Substitutions in a minibinder against an ASCH domain protein

The target was an ASCH domain-containing protein from Nitrososphaerota: MLKCLSLRQPYAELVVDGRKIIETRRWNTNFRGKFLIHASKAIDKQSATLLNIDCSKLTKGAVMGLAFLYDVKKYTSKEDFLADKDKHFSINFSAPKYGFLLKGAKKLNKPIPMLGQLGFFDVYHPTFIYC

The starting binder had 93 residues: NEEDEEVDEEELRDVLVEFLEEYAGFSEAQARAFFRFAKRNFTLRRIRDFLIRAHKEARKLLFELAGVPPAERKRRVREVVLRRVEELRRAAQ

Here is the predicted structure of the unmutated complex.
């Protein structure tokens, strides 16, 4: 059983490719460790355009990878937030904002179709029992 | 503390929309309209709590109906989720 976090595209792809090493949320967490990356069906079209990413070919509605959450930082100003822009790929700052620091990103060979849930949710799937 | 934690509106909308599409048979447009209705009438925390409860109930029912033919299982889950939707609509009146 592993924790899972749902992200809209293109952010899920950026995480599993190792490009996005900070995921941002308005909520904090005490969780640390390995977790699954779920790509929701939602697309951030503005971000896809700005990053020149064609989301039509990206995975949606499925677990597509994993990463490791090793620390959380709290952004207290817009300046602090934008200083990490190349790591989280966002420009929208409104307090509170937390950055989940990621490492060890890995894309699955085959996505696992699944509905997303709020926050870090539990995934129980045969693929992850013996990992 | 959890009571003071912000609700991420975009996250809530995305998960709620997908939930209603999957279990209630809503189109994307119908699910988005329901979210707009819910926002006009309830706090984001109230909507989050609605989603968490409805999702738990749907999962529980899917587990309880594992031996039931897939079409009947889907119909039973849909009825339960739609009842919860209607309860929320009535609470807004």

The site lay mostly on target loops and combined basic residues (Arg8, Arg25, Arg26 and Lys41) with Trp27 and a largely nonpolar stretch from Leu115 to Gly119. The binder met it mainly through helix 2, with further contacts from helix 1, the intervening loop and helix 4. All structures and outcomes here were predicted by computer, and none was measured. Each step was made on, and compared with, the best design so far, called the template.

Step 1. E18Q replaced binder Glu18 in helix 2, which lay against target Lys41 and hydrogen-bonded to its backbone. The variant ranked lower. Gln18 only grazed the Lys41 region, and binder Leu12 lost contact with target Leu118. Glutamine is nearly the same size as glutamate, so the missing charge probably mattered.

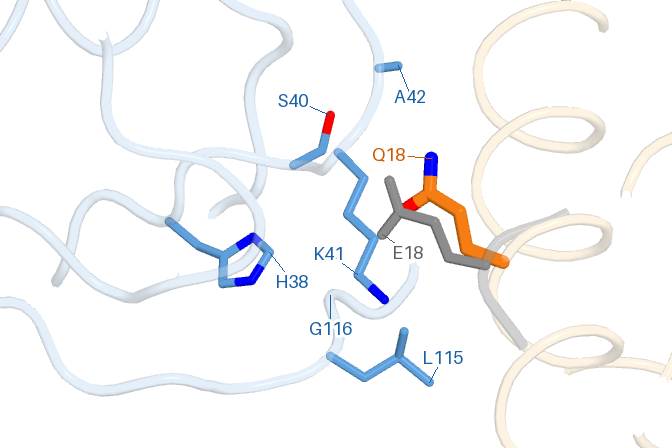
E18Q near target Ser40, Lys41 and Ala42, with the old side chain in gray, the new one in orange and target residues in blue. These views use one predicted model apiece and draw its polar contacts as dashes; some don't hold up in repeat predictions, and the text doesn't count them.

Step 2. E18Y put an aromatic ring in place of the same glutamate beside target Lys41. This ranked far lower. Tyr18 found no lasting partner, the binder shifted, and the salt bridge from binder Glu10 to target Arg8 was among the contacts lost. A bulky, neutral ring appeared to suit this spot poorly.

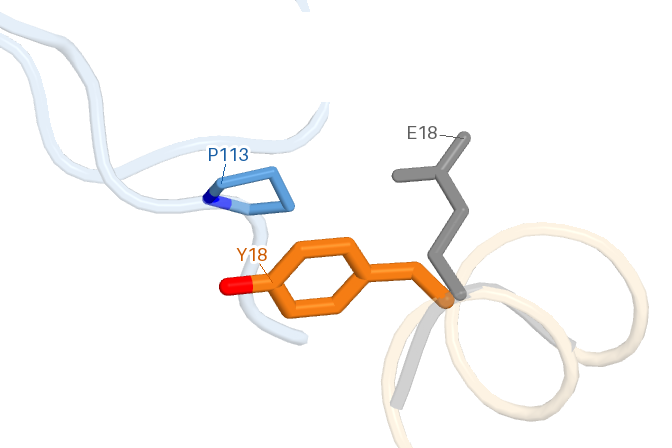
E18Y with target Pro113, the old binder superposed on the new pose.

Step 3. E5V, E18N and H55Y were combined. Binder Glu5 in helix 1 had touched target Trp27, Glu18 had bonded to target Lys41, and His55 in helix 4 had rested on target Gln117. The combination ranked lower. All kept those partners, and Tyr55 also reached target Leu115, but Asn18 lacked the backbone hydrogen bond. That loss was a plausible cause, though it was not isolated.

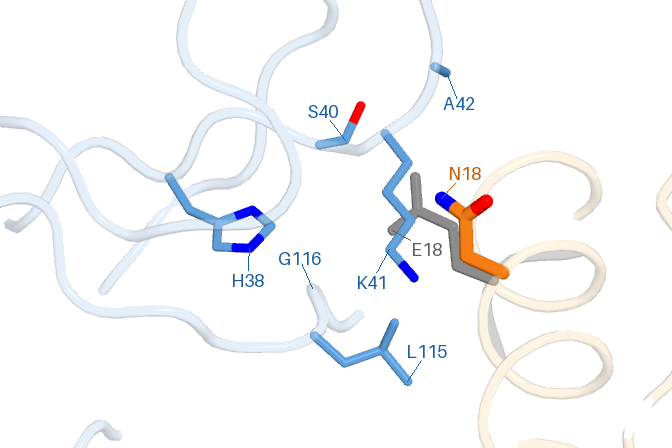
E18N near target Ser40, Lys41 and Ala42.

Step 4. D8S, F19L and E22W altered binder Asp8, a loop residue against target Arg26, and Phe19 and Glu22 in helix 2, which respectively brushed and contacted target Leu115. The result ranked far lower. No reliable binding arrangement was predicted, so the contacts offered no explanation.

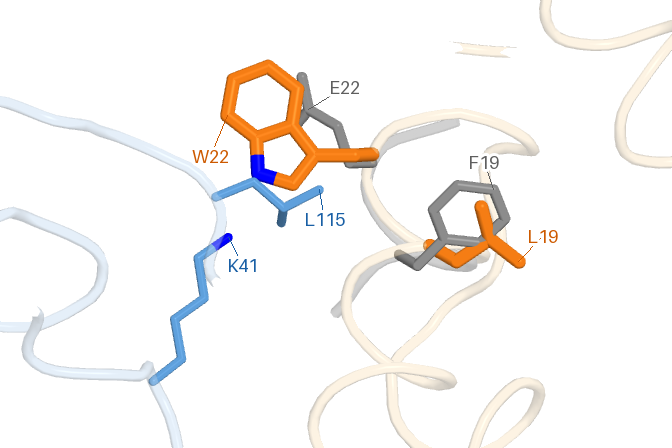
E22W and F19L near target Lys41 and Leu115, superposed on the template's pose.

Step 5. V7L, E11R and E18Q were made together. Binder Val7, in the loop, skimmed target Arg26, and Glu18 held target Lys41. Glu11 in helix 2 formed a salt bridge with target Arg25, hydrogen-bonded to Trp27 and the Gly119 backbone, and lay against Leu118. The variant ranked far lower and could not be placed with confidence. Arginine facing target Arg25 may have added repulsion to the known cost of E18Q.

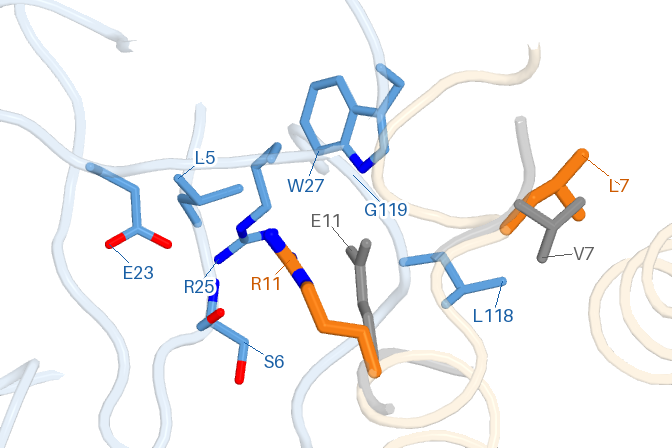
E11R and V7L near target Arg25, Trp27, Leu118 and Gly119, superposed on the template's pose.

Step 6. F19T exchanged the binder ring that brushed target Leu115 for a small polar side chain. The ranking was essentially unchanged, and the template stayed. Thr19 made similarly faint contact, suggesting that this position contributed little here.

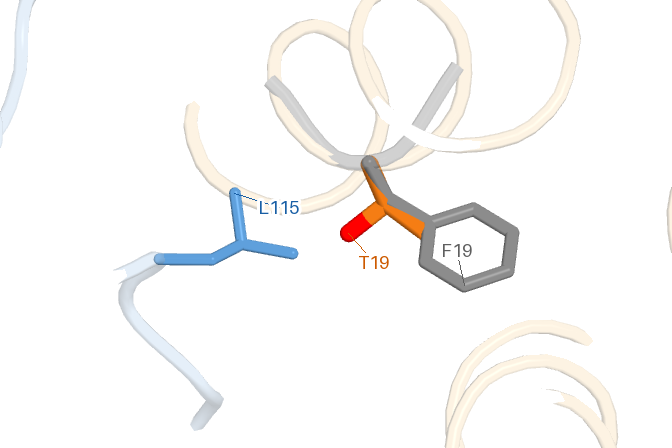
F19T beside target Leu115.

Step 7. E6H, D8E and E10M changed a run of binder acids. Glu6 in helix 1 had formed a salt bridge with target Arg26 and touched Pro96, Asp8 had lain against Arg26, and Glu10 in helix 2 had paired with target Arg8. Together they ranked far lower. The new side chains kept these neighbors, and Glu8 hydrogen-bonded to the Arg26 backbone, but the salt bridges from positions 6 and 10 disappeared. Reduced negative charge facing the arginines may have contributed, although no single substitution could be blamed.

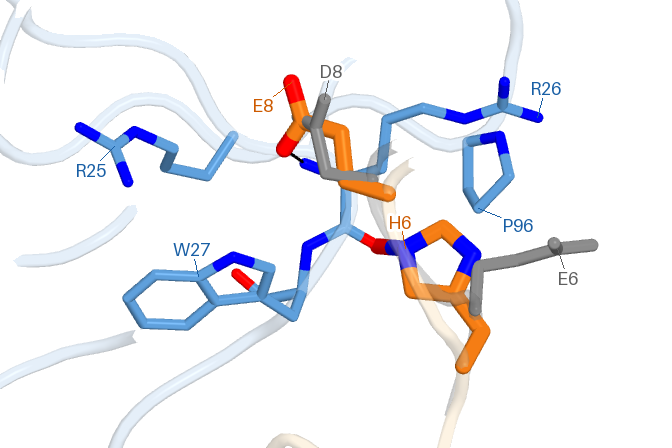
E6H and D8E near target Arg25, Arg26, Trp27 and Pro96.

Step 8. E10Y, E11R and R48L replaced the binder glutamates paired with target Arg8 and Arg25, along with Arg48 in helix 4, which grazed target Leu118. This design ranked far lower, and its placement was uncertain. As in step 5, charge reversal at position 11 was a likely but unproven cause.

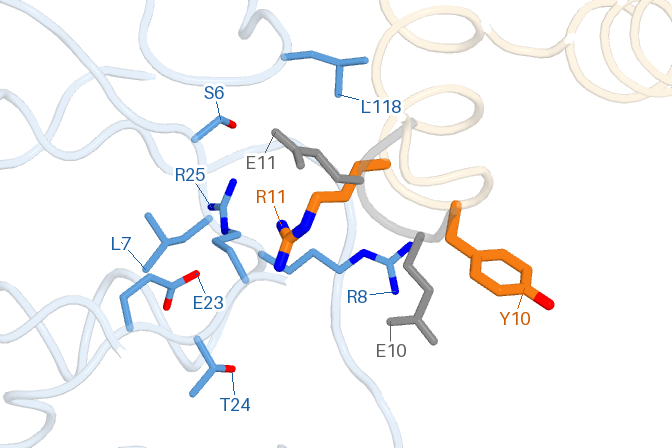
E11R and E10Y near target Arg8, Arg25 and Leu118.

Step 9. V15A shortened binder Val15, which sat in helix 2 against target Gln117 and Leu118. A lower ranking followed. Ala15 reached only Leu118, while binder Glu11 moved closer to target Arg25 and lost its close packing with Trp27 and Leu118. Valine's branched side chain probably filled space that helped seat the helix.

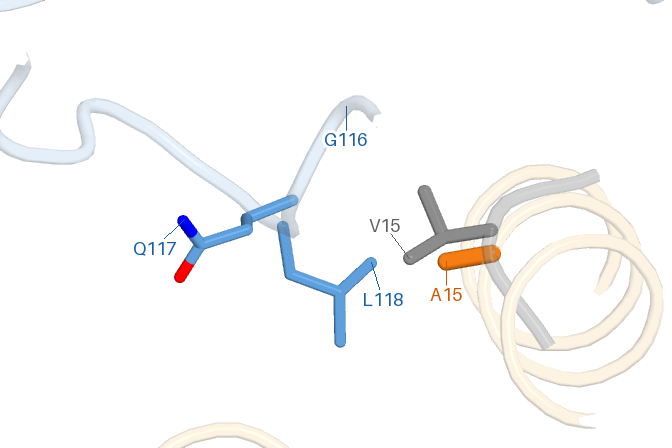
V15A beside target Gly116, Gln117 and Leu118.

Step 10. V7Y, Y23I and R48F changed binder Val7 and Arg48, marginal neighbors of target Arg26 and Leu118 respectively, and Tyr23 in helix 2, which rested on target Leu115. The variant ranked far lower. With no dependable model of the complex, the cause remained unclear.

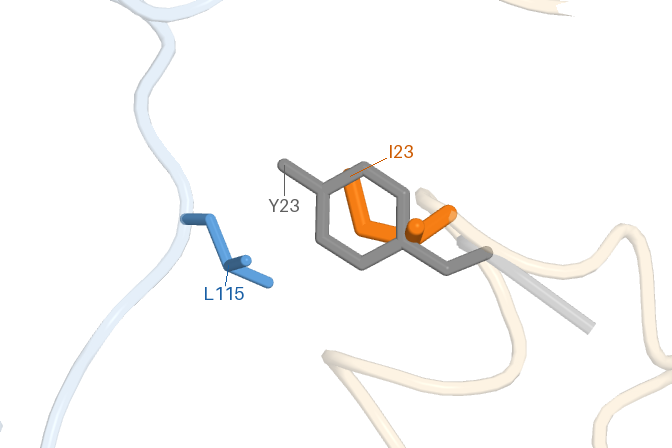
Y23I beside target Leu115.

Step 11. L12F, D14S and R59M came next. In binder helix 2, Leu12 had contacted target Leu118, and Asp14 had formed a salt bridge with target Arg8 and touched Ala42. Arg59 in helix 4 had hydrogen-bonded to target Gln117. These ranked far lower, yielding no credible docked structure. Either the loss of polar partners or crowding by phenylalanine could have been responsible.

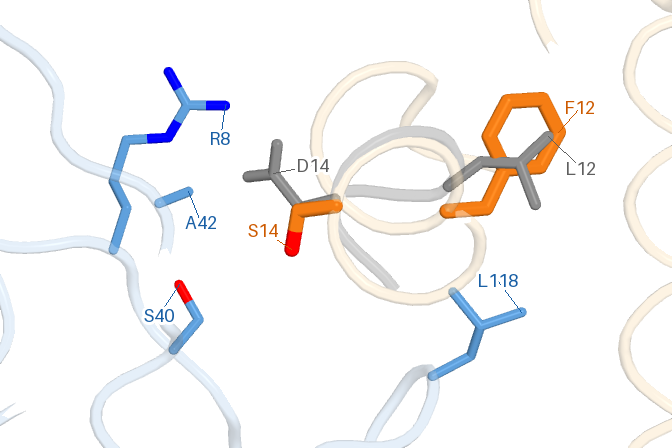
D14S and L12F near target Arg8, Ala42 and Leu118, superposed on the template's pose.

Step 12. E11Y, D14Y and R59S replaced the binder's partners for target Arg25, Arg8 and Gln117, respectively. The design ranked far lower, and the binder's position was unresolved. Tyrosine cannot supply the charge of either acid, which may have mattered, but the effects could not be separated.

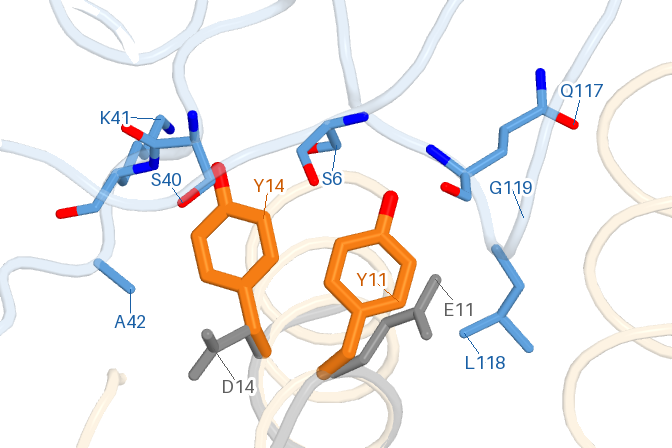
E11Y and D14Y near target Lys41, Ala42, Leu118 and Gly119, superposed on the template's pose.

Step 13. E18I placed a nonpolar side chain where binder Glu18 bonded to the target Lys41 backbone. It ranked lower. Ile18 touched target Lys41 and Leu115, and binder Glu22 gained a salt bridge to Lys41, but Glu11 lost its hydrogen bond to target Gly119. The new contacts apparently could not replace the carboxylate.

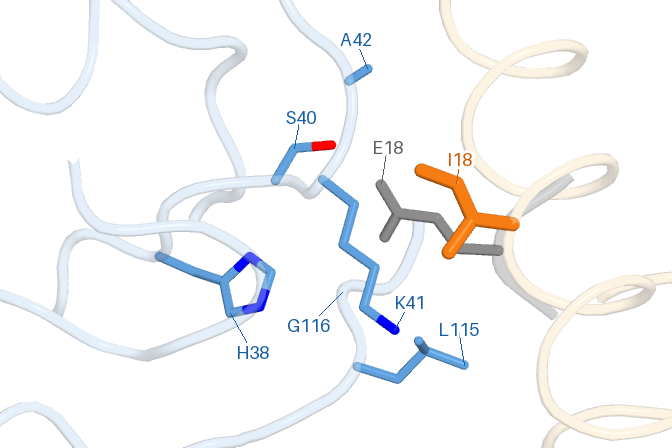
E18I near target Ser40, Lys41 and Leu115.

Step 14. D8S, now alone, removed the binder loop acid lying against target Arg26. This too ranked lower. Ser8 scarcely reached target Arg26 or Trp27, and binder Glu11 lost packing as in step 9. The aspartate probably helped hold the loop against this basic edge of the site.

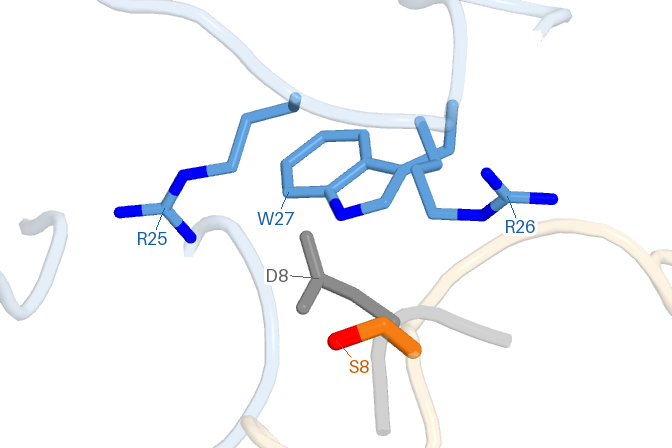
D8S near target Arg25, Arg26 and Trp27.

Step 15. R13H replaced binder Arg13 in helix 2, which lay close to target Arg8. The variant ranked higher and became the template. His13, likely uncharged, only brushed Arg8, so relief of repulsion between the arginines was the probable reason. Binder Glu10 now sat near the like-charged target Asp44.

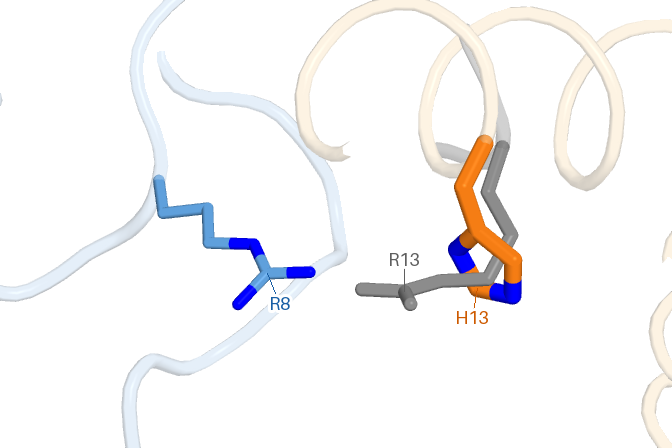
R13H beside target Arg8.

Step 16. E10Q, E18D and I52T were added to the R13H template. Binder Glu10 had paired with target Arg8 while lying near Asp44, Glu18 had touched target Ser40 and bonded to Lys41, and Ile52 in helix 4 had contacted target Leu118. The combination ranked higher and was carried forward. Gln10 stayed against Arg8 without a salt bridge, Asp18 kept the backbone hydrogen bond, and Thr52 only grazed Leu118. Binder Phe19 and His55 gained packing with target Leu115. Less repulsion from Asp44, or a closer fit with the shorter acid, may have helped, but neither was tested alone.

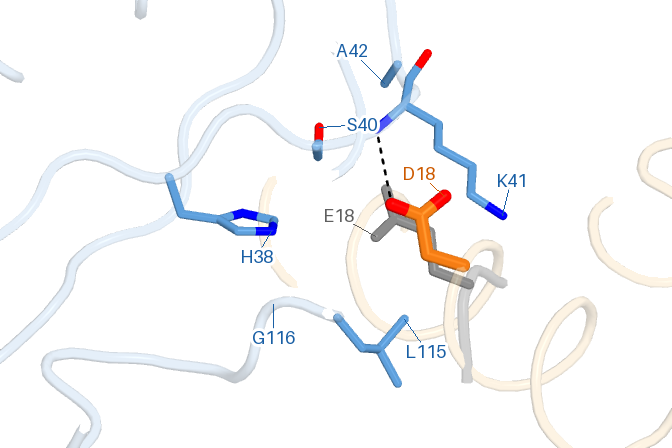
E18D near target Ser40, Lys41 and Ala42.

Step 17. E11I was made on this new template, replacing the binder glutamate that linked target Arg25, Trp27, Leu118 and Gly119. It ranked far lower. Ile11 merely rested on Arg25, and although binder Asp8 gained a hydrogen bond to Trp27, Phe19 lost its packing with target Leu115. This isolated substitution suggested that the polar network of Glu11 was central to predicted binding.

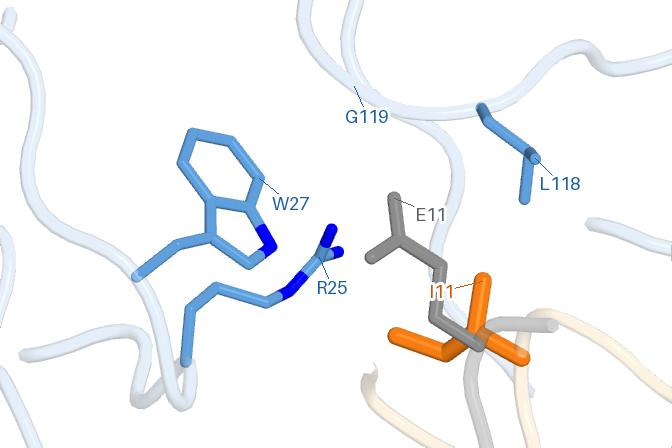
E11I near target Arg25, Trp27, Leu118 and Gly119.

The best design came from step 16 and carried E10Q, R13H, E18D and I52T. It ranked higher than the start and had a confidently predicted interface: NEEDEEVDEQELHDVLVDFLEEYAGFSEAQARAFFRFAKRNFTLRRIRDFLTRAHKEARKLLFELAGVPPAERKRRVREVVLRRVEELRRAAQ

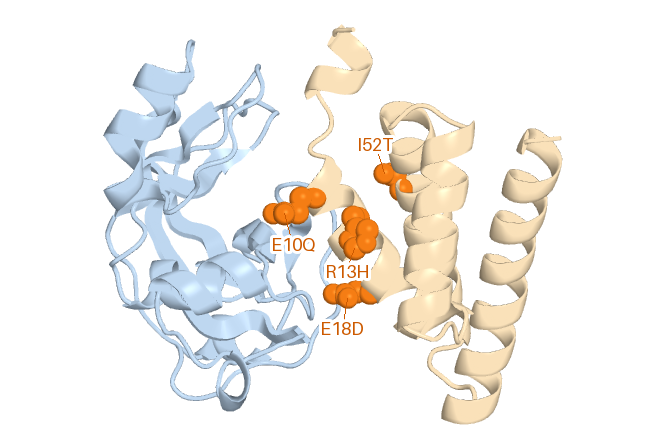
The final complex, with the target in pale blue, the binder in pale orange and side chains that differ from the start as orange spheres.

Overall, the predictions favored binder acids at particular points on this basic site. Glu11 engaged target Arg25, Trp27 and Gly119, and every variant without it ranked far lower. Position 18 did best with a carboxylate, Glu or Asp, at the target Lys41 backbone, and Asp8 was preferred to serine beside target Arg26. Asp14 kept a salt bridge to target Arg8, though it was never changed alone, whereas position 10 could be neutral glutamine in the final combination.

Along target Leu115 to Leu118, the predictions favored valine over alanine at binder position 15. Binder Leu12, Glu22, Tyr23, Arg48, Leu51 and His55 also packed there, and Arg59 hydrogen-bonded to Gln117, but their individual importance was untested. Position 19 tolerated threonine in the starting design. The changes to avoid were replacing Glu11, putting neutral or bulky side chains at 18, trimming 8 or 15, and placing positive charge at 13 beside target Arg8.